A tyrosine, flanked in its helix by a glutamate and an aspartate, sat at the centre of the site we are looking at today. It belonged to an addiction module protein from Pseudidiomarina, and facing it was an antibody Fv. No binding measurements entered this work; every structure and every effect was predicted.

Here was the target: MNLDAILRDPSAAYEKPDDILNDSNLSYDEKLEVLEQWEYDALELQVATDENMPGAKEVPLDDILAAKKKLKTKKPLK

And here was the starting antibody: VH: EVQLQQSGAELVKPGASVKISCKASGYTKYNQAINWVKQSRGKSLEWIGYIKPSDGETNYNQRFKGKATLTVDKSSSTAYIQLNSLTSEDSAVYYCARPIIMGGSMTYYWGQGTSVTVSS VL: DIVMTQTTSSLSASLGDRVTISCRASQDFTYLLNWYQQKPDGTVKLLLYYVDEKASGVPSRFSGSGSGTDYSLTISNLEPEDIATYYCQQLQRAPRTFGGGTKLEIK

That tyrosine was target Tyr40. I'll call every antibody residue heavy or light, so any residue without that label is the target's. Numbering runs sequentially along each chain, without an antibody scheme. Each trial was built on, and compared with, the best design so far, the baseline.

We begin with heavy p.Ile101Phe, in CDR-H3, where the isoleucine lay against Glu36, Glu39 and Tyr40. This substitution was expected to hurt, and it was dropped. The ring kept those neighbours and reached Leu43, but heavy Asn31 lost its hydrogen bond to Asp41. Perhaps the extra bulk disturbed the fit along the helix.

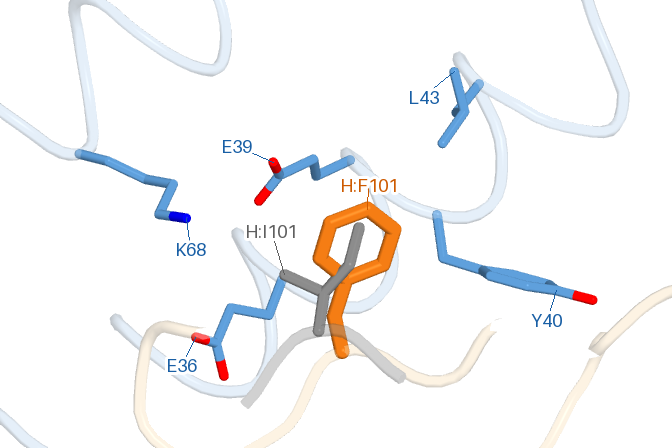
Heavy p.Ile101Phe is shown with the old side chain in gray, the new one in orange, and target Glu36, Glu39, Tyr40 and Leu43 in blue. These views use one predicted model apiece and draw its polar contacts as dashes; the discussion ignores those that don't recur across predictions.

The second trial combined heavy p.Lys29Arg with light p.Leu91Met/p.Ala94Tyr. The lysine, in CDR-H1, had formed a salt bridge with Glu33. In CDR-L3, the leucine had grazed Val47, while the alanine rested on Val47 and hydrogen-bonded through its backbone to Asp50. Together the changes were expected to help, and all three entered the baseline. Heavy Arg29 kept the salt bridge, light Met91 settled against Leu43, and light Tyr94 hydrogen-bonded to Glu44. Longer side chains plausibly covered the helix better, though none could be credited individually.

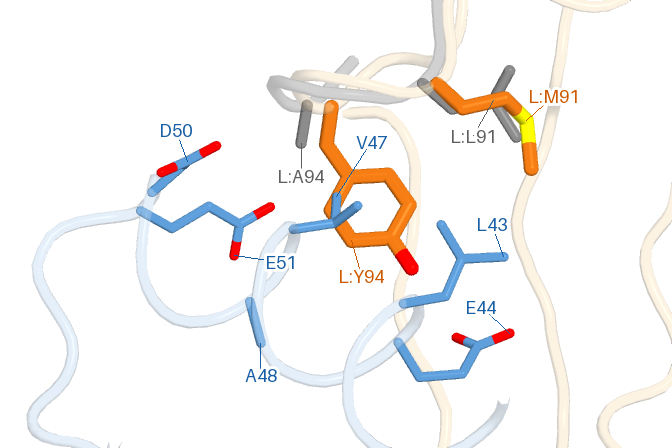
Light p.Leu91Met/p.Ala94Tyr appears beside target Leu43, Glu44, Val47 and Asp50.

Next came heavy p.Arg29Pro/p.Tyr30Asn with light p.Tyr50Lys. Heavy Arg29 had paired with Glu33, and heavy Tyr30 had leaned on Arg8. Light Tyr50, in CDR-L2, had hydrogen-bonded to Glu39 and touched Leu61 and Leu65. The set was expected to hurt badly and was discarded. No reliable binding arrangement emerged, so there were no new contacts to explain why.

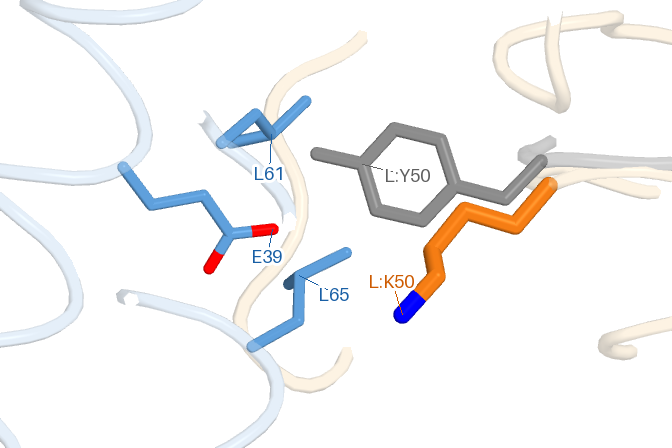
Light p.Tyr50Lys is overlaid on the baseline pose, near target Glu39, Leu61 and Leu65.

The fourth trial was heavy p.Gly104Phe, at a CDR-H3 glycine whose backbone hydrogen-bonded to Glu36. It was expected to hurt a great deal, and the baseline stood. The antibody shifted, the ring landed on Leu61, Asp62 and Leu65, and the loop's backbone bonds to Glu36 disappeared. The new hydrophobic contact apparently did not repay the displacement.

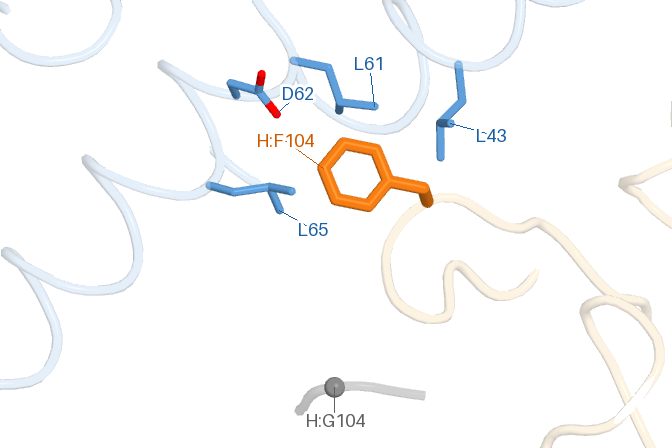
Heavy p.Gly104Phe is drawn with target Leu43, Leu61, Asp62 and Leu65, the old binder superimposed on the new pose.

Then came heavy p.Gly103Leu with light p.Tyr31Phe/p.Arg96Lys. The glycine's backbone had bonded to Glu36. The tyrosine, in CDR-L1, had covered Leu61, Asp62 and Leu65 and hydrogen-bonded to Asp62, while the CDR-L3 arginine skimmed Leu43, Glu44 and Val47. This combination was expected to hurt and went no further. Heavy Leu103 kept the backbone bond and light Lys96 gained a salt bridge to Glu44, but light Phe31 had no hydroxyl to offer Asp62, and heavy Arg29 lost its salt bridge. Those losses may have outweighed the gain.

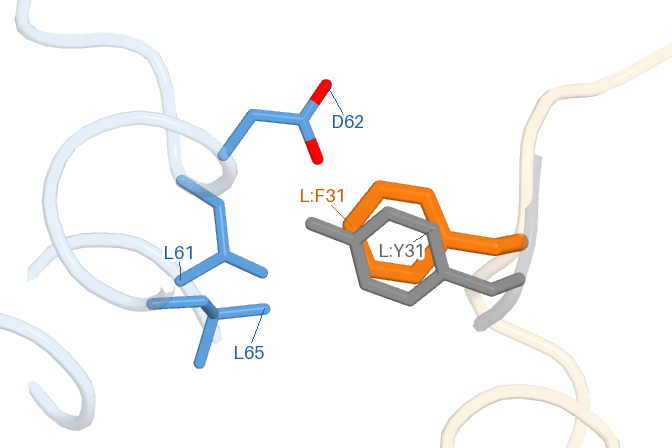
Light p.Tyr31Phe faces target Leu61, Asp62 and Leu65.

The sixth trial replaced three tyrosines, through heavy p.Tyr50Phe and light p.Tyr50Phe/p.Tyr94His. Heavy Tyr50, in CDR-H2, had only brushed Glu44, whereas light Tyr50 and light Tyr94 had hydrogen-bonded to Glu39 and Glu44 respectively. Expected to hurt severely, the set was dropped. The antibody could not be placed with confidence, so blaming the missing hydroxyls remained a guess.

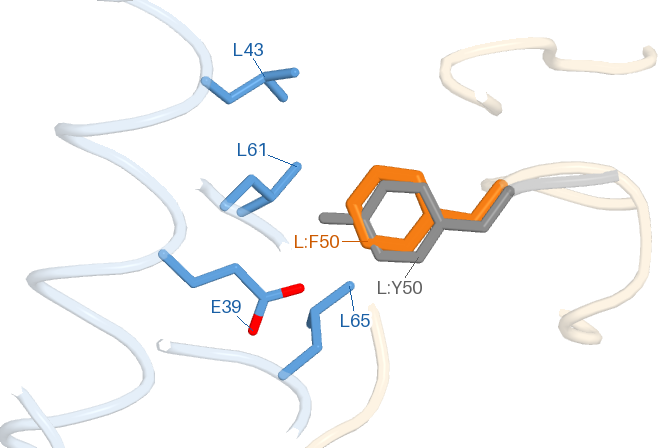
Light p.Tyr50Phe is laid onto the baseline pose beside target Glu39, Leu43, Leu61 and Leu65.

Now consider heavy p.Met102Arg/p.Gly103Phe/p.Gly104Phe. The methionine had scarcely reached Glu36, and both glycines had bonded to it through their backbones. This trial was expected to help, and it became the baseline. The backbone bonds survived, heavy Arg102 stayed at the margin, and heavy Phe104 now lay against target Leu32, Lys68 and Lys72. Lysine's long hydrocarbon stem can make a good neighbour for a ring. Remember that the same phenylalanine alone had fared poorly; its altered neighbours presumably let the loop present it to a different patch.

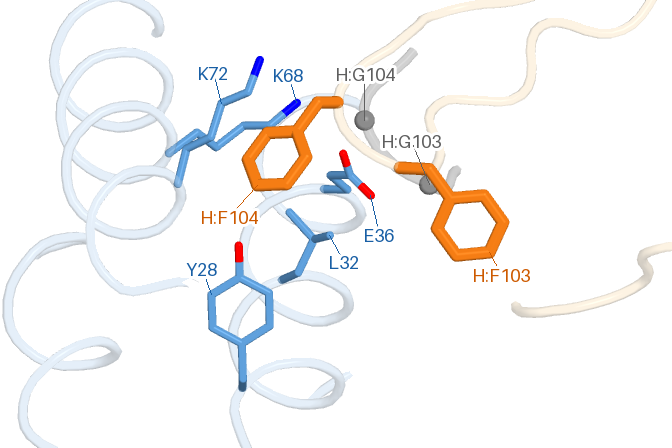
Heavy p.Gly103Phe/p.Gly104Phe is shown with target Tyr28, Leu32, Glu36, Lys68 and Lys72.

The eighth trial, light p.Leu32Asn, changed a CDR-L1 leucine that rested on target Leu43. By itself it was expected to hurt greatly, so the leucine stayed. Asparagine found no lasting partner, which suggested that a polar amide suited this hydrophobic spot poorly.

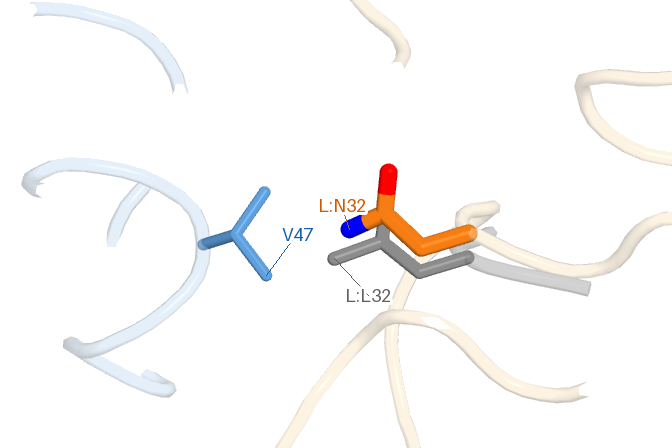
Light p.Leu32Asn appears with target Val47, the old binder laid onto the new pose.

The ninth was light p.Tyr50Lys alone, at the tyrosine that bonded to Glu39 and touched Leu61 and Leu65. It was expected to hurt severely and was rejected, with no dependable pose to inspect. You might have imagined lysine pairing with the glutamate, but charge apparently could not stand in for the ring and its hydroxyl.

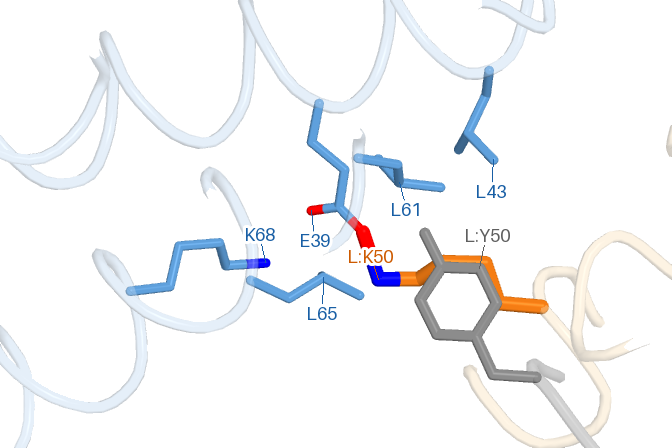
Light p.Tyr50Lys is pictured with target Glu39, Leu43, Leu61, Leu65 and Lys68.

In the tenth trial, heavy p.Tyr30Phe/p.Ser105Asp came with light p.Arg93Met. The tyrosine had lain across Asp4, Leu7 and Arg8, the CDR-H3 serine had grazed Glu36, and the CDR-L3 arginine had formed a salt bridge with Asp50. The set was expected neither to help nor to hurt, leaving the baseline alone. Heavy Phe30 kept the packing and added a backbone bond to Gln37, heavy Asp105 remained peripheral, and light Met93 made no stable contact. Either the salt bridge mattered little or its loss was offset.

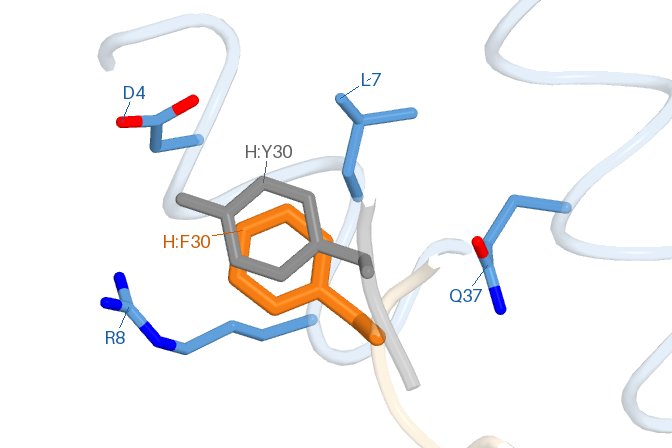
Heavy p.Tyr30Phe sits among target Asp4, Leu7, Arg8 and Gln37.

That brings us to heavy p.Pro99Leu, at the base of CDR-H3, where proline touched our central Tyr40. The substitution was expected to help and was carried forward. Leucine spanned Tyr40, Leu43 and Glu44. Around it, heavy Asn35 and heavy Tyr108 gained hydrogen bonds to Glu44 and heavy Tyr50 met Leu45, although heavy Gln32 eased off Tyr40 and light Arg93 lost its salt bridge. A larger side chain on a less constrained backbone probably seated the helix more snugly.

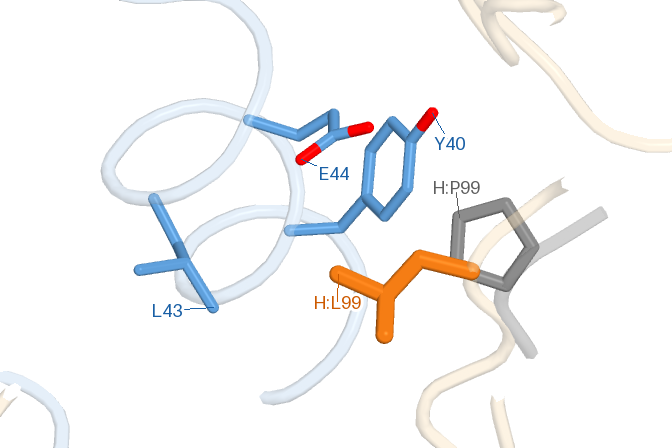
Heavy p.Pro99Leu is shown against target Tyr40, Leu43 and Glu44.

The twelfth trial, heavy p.Phe104Val, replaced the ring lying on target Leu32, Lys68 and Lys72. This was expected to hurt, and phenylalanine was retained. Valine kept the backbone bond to Glu36 and still touched target Leu32, but no longer met the lysines. Reach seemed to matter here as well as hydrophobicity.

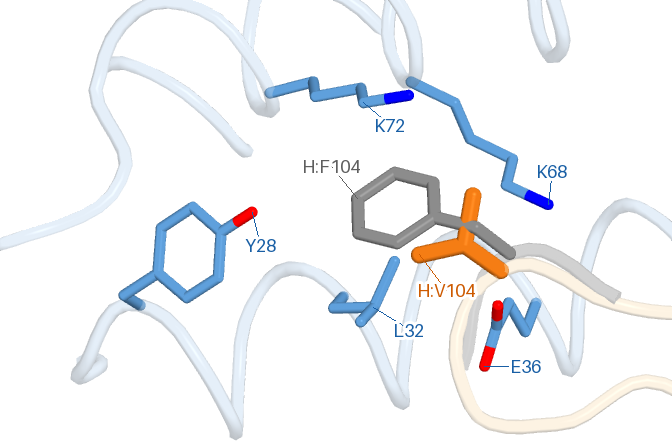
Heavy p.Phe104Val is drawn beside target Leu32, Glu36, Lys68 and Lys72.

Next, heavy p.Gln32Val/p.Phe104Asp joined light p.Tyr50His. The glutamine, in CDR-H1, had brushed Tyr40, and the phenylalanine had covered its leucine and lysine patch. The tyrosine had bonded to Glu39 while resting on Leu43 and Leu65. These substitutions were expected to hurt badly, and none was kept. Heavy Asp104 did form salt bridges with Lys68 and Lys72, but light His50 hardly reached Glu39, and heavy Val32 stayed marginal. The new charge pairs seemingly could not make up for what the two original rings had supplied.

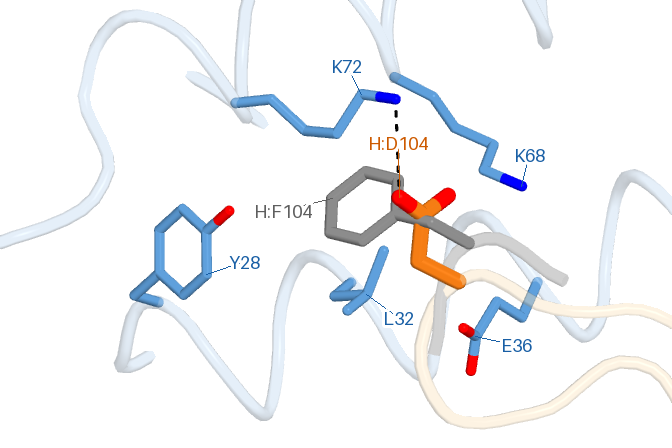
Heavy p.Phe104Asp appears with target Leu32, Glu36, Lys68 and Lys72.

The fourteenth trial paired heavy p.Tyr30Phe/p.Tyr50Trp with light p.Tyr94Val. Heavy Tyr30 had bonded to Asp4 and lain on Leu7 and Arg8, heavy Tyr50 had touched Leu45, and light Tyr94 had bonded to the Glu44 backbone. Little difference was expected, so the baseline held. Heavy Phe30 traded its Asp4 bond for packing, heavy Trp50 kept Leu45 and bonded to the Glu44 backbone, and light Val94 met Val47. Gains and losses may simply have balanced.

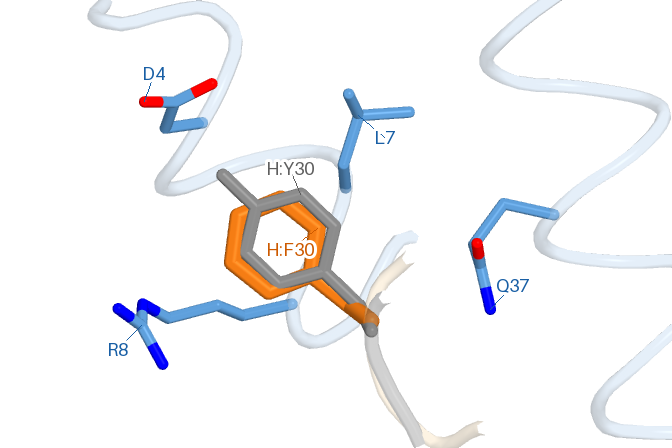
Heavy p.Tyr30Phe is viewed with target Asp4, Leu7, Arg8 and Gln37.

Then came heavy p.Tyr50Gly with light p.Tyr50Ile/p.Arg96Ser. The heavy tyrosine had rested on Leu45, the light tyrosine had engaged Glu39, Leu43 and Leu65, and the arginine had bonded to the Leu43 backbone. The combination was expected to hurt greatly and was set aside. Neither tyrosine's replacement held a contact, light Ser96 touched Val47, and the antibody shifted, with heavy Tyr30 losing Asp4, Arg8 and Gln37. Removing so much bulk probably unseated it.

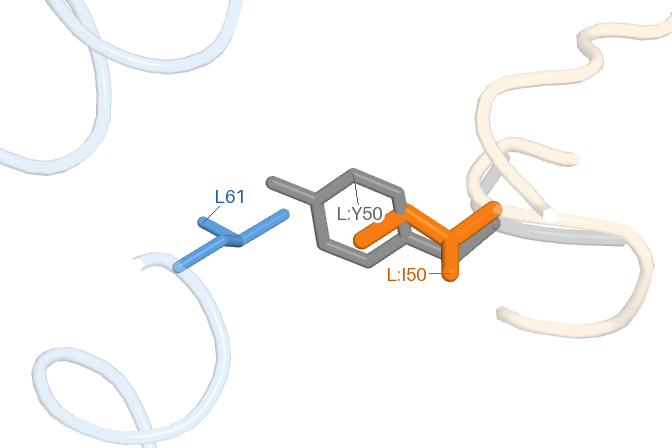
Light p.Tyr50Ile is shown with target Leu61, the old binder overlaid on the new pose.

The sixteenth trial combined heavy p.Asn31Ser/p.Phe104Gly with light p.Arg96Leu. The CDR-H1 asparagine had bonded to the Arg8 backbone and touched Leu45, the phenylalanine had covered target Leu32, Lys68 and Lys72, and the arginine had bonded to the Leu43 backbone. This set was expected to hurt a great deal and was dropped. Heavy Ser31 lost touch, heavy Gly104 kept only its backbone bond, and light Leu96 merely grazed Val47. Heavy Lys52 gained a salt bridge to Glu44, but heavy Tyr30 again let go of Asp4, Arg8 and Gln37. The cost was plausibly spread over several positions.

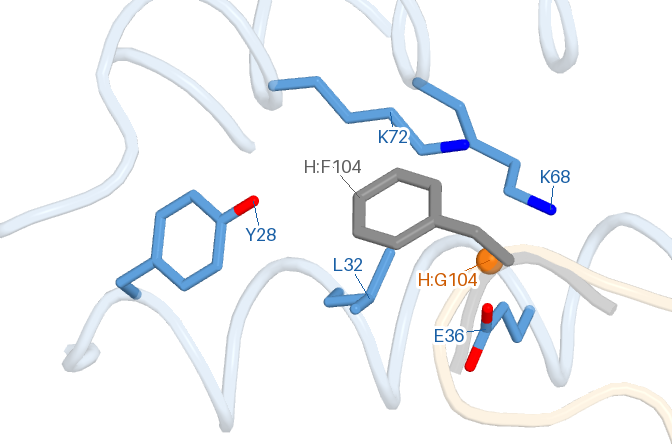
Heavy p.Phe104Gly is pictured near target Leu32, Glu36, Lys68 and Lys72.

So the best design was the one from the eleventh trial, carrying heavy p.Lys29Arg/p.Pro99Leu/p.Met102Arg/p.Gly103Phe/p.Gly104Phe and light p.Leu91Met/p.Ala94Tyr. Relative to the start, these substitutions were expected to help greatly, and the interface was predicted with confidence.

Its sequence was: VH: EVQLQQSGAELVKPGASVKISCKASGYTRYNQAINWVKQSRGKSLEWIGYIKPSDGETNYNQRFKGKATLTVDKSSSTAYIQLNSLTSEDSAVYYCARLIIRFFSMTYYWGQGTSVTVSS VL: DIVMTQTTSSLSASLGDRVTISCRASQDFTYLLNWYQQKPDGTVKLLLYYVDEKASGVPSRFSGSGSGTDYSLTISNLEPEDIATYYCQQMQRYPRTFGGGTKLEIK

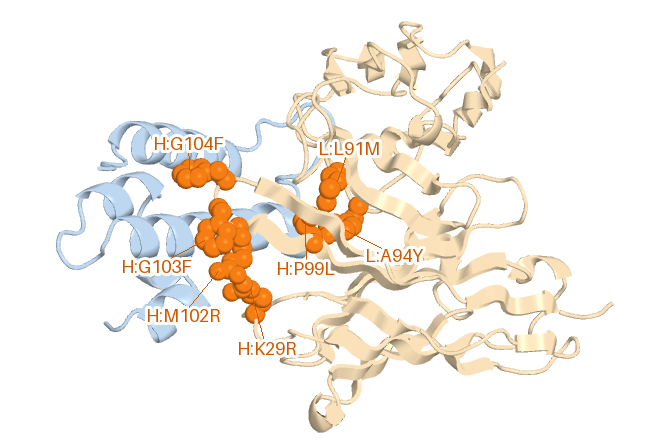
The whole final complex is shown with the target in pale blue, the binder in pale orange, and the side chains that differ from the start as orange spheres.

What, then, did this target want? Around Tyr40 and Leu43, the predictions favored nonaromatic hydrophobic side chains: leucine at heavy 99, isoleucine at heavy 101 and leucine at light 32, with methionine at light 91 supported only as part of a group. They favored a CDR-H3 backbone bonded to Glu36 and a ring at heavy 104 reaching target Leu32, Lys68 and Lys72, provided the neighbouring loop substitutions came with it. Where acids lay beside leucines, they favored tyrosine, which can both pack and hydrogen-bond, most clearly at light 50 and more tentatively at light 31. Hydrogen-bond donors surrounded Glu44, while heavy 30 and heavy 50 accepted other aromatic rings in some combinations.

The predictions argued against replacing light Tyr50, since every trial that did so was expected to hurt badly. They also disfavored a polar amide at light 32, a bulky ring at heavy 101 and a smaller side chain at heavy 104. And although this site was rich in charges, a new salt bridge never rescued a design that gave up packing or hydrogen bonds elsewhere.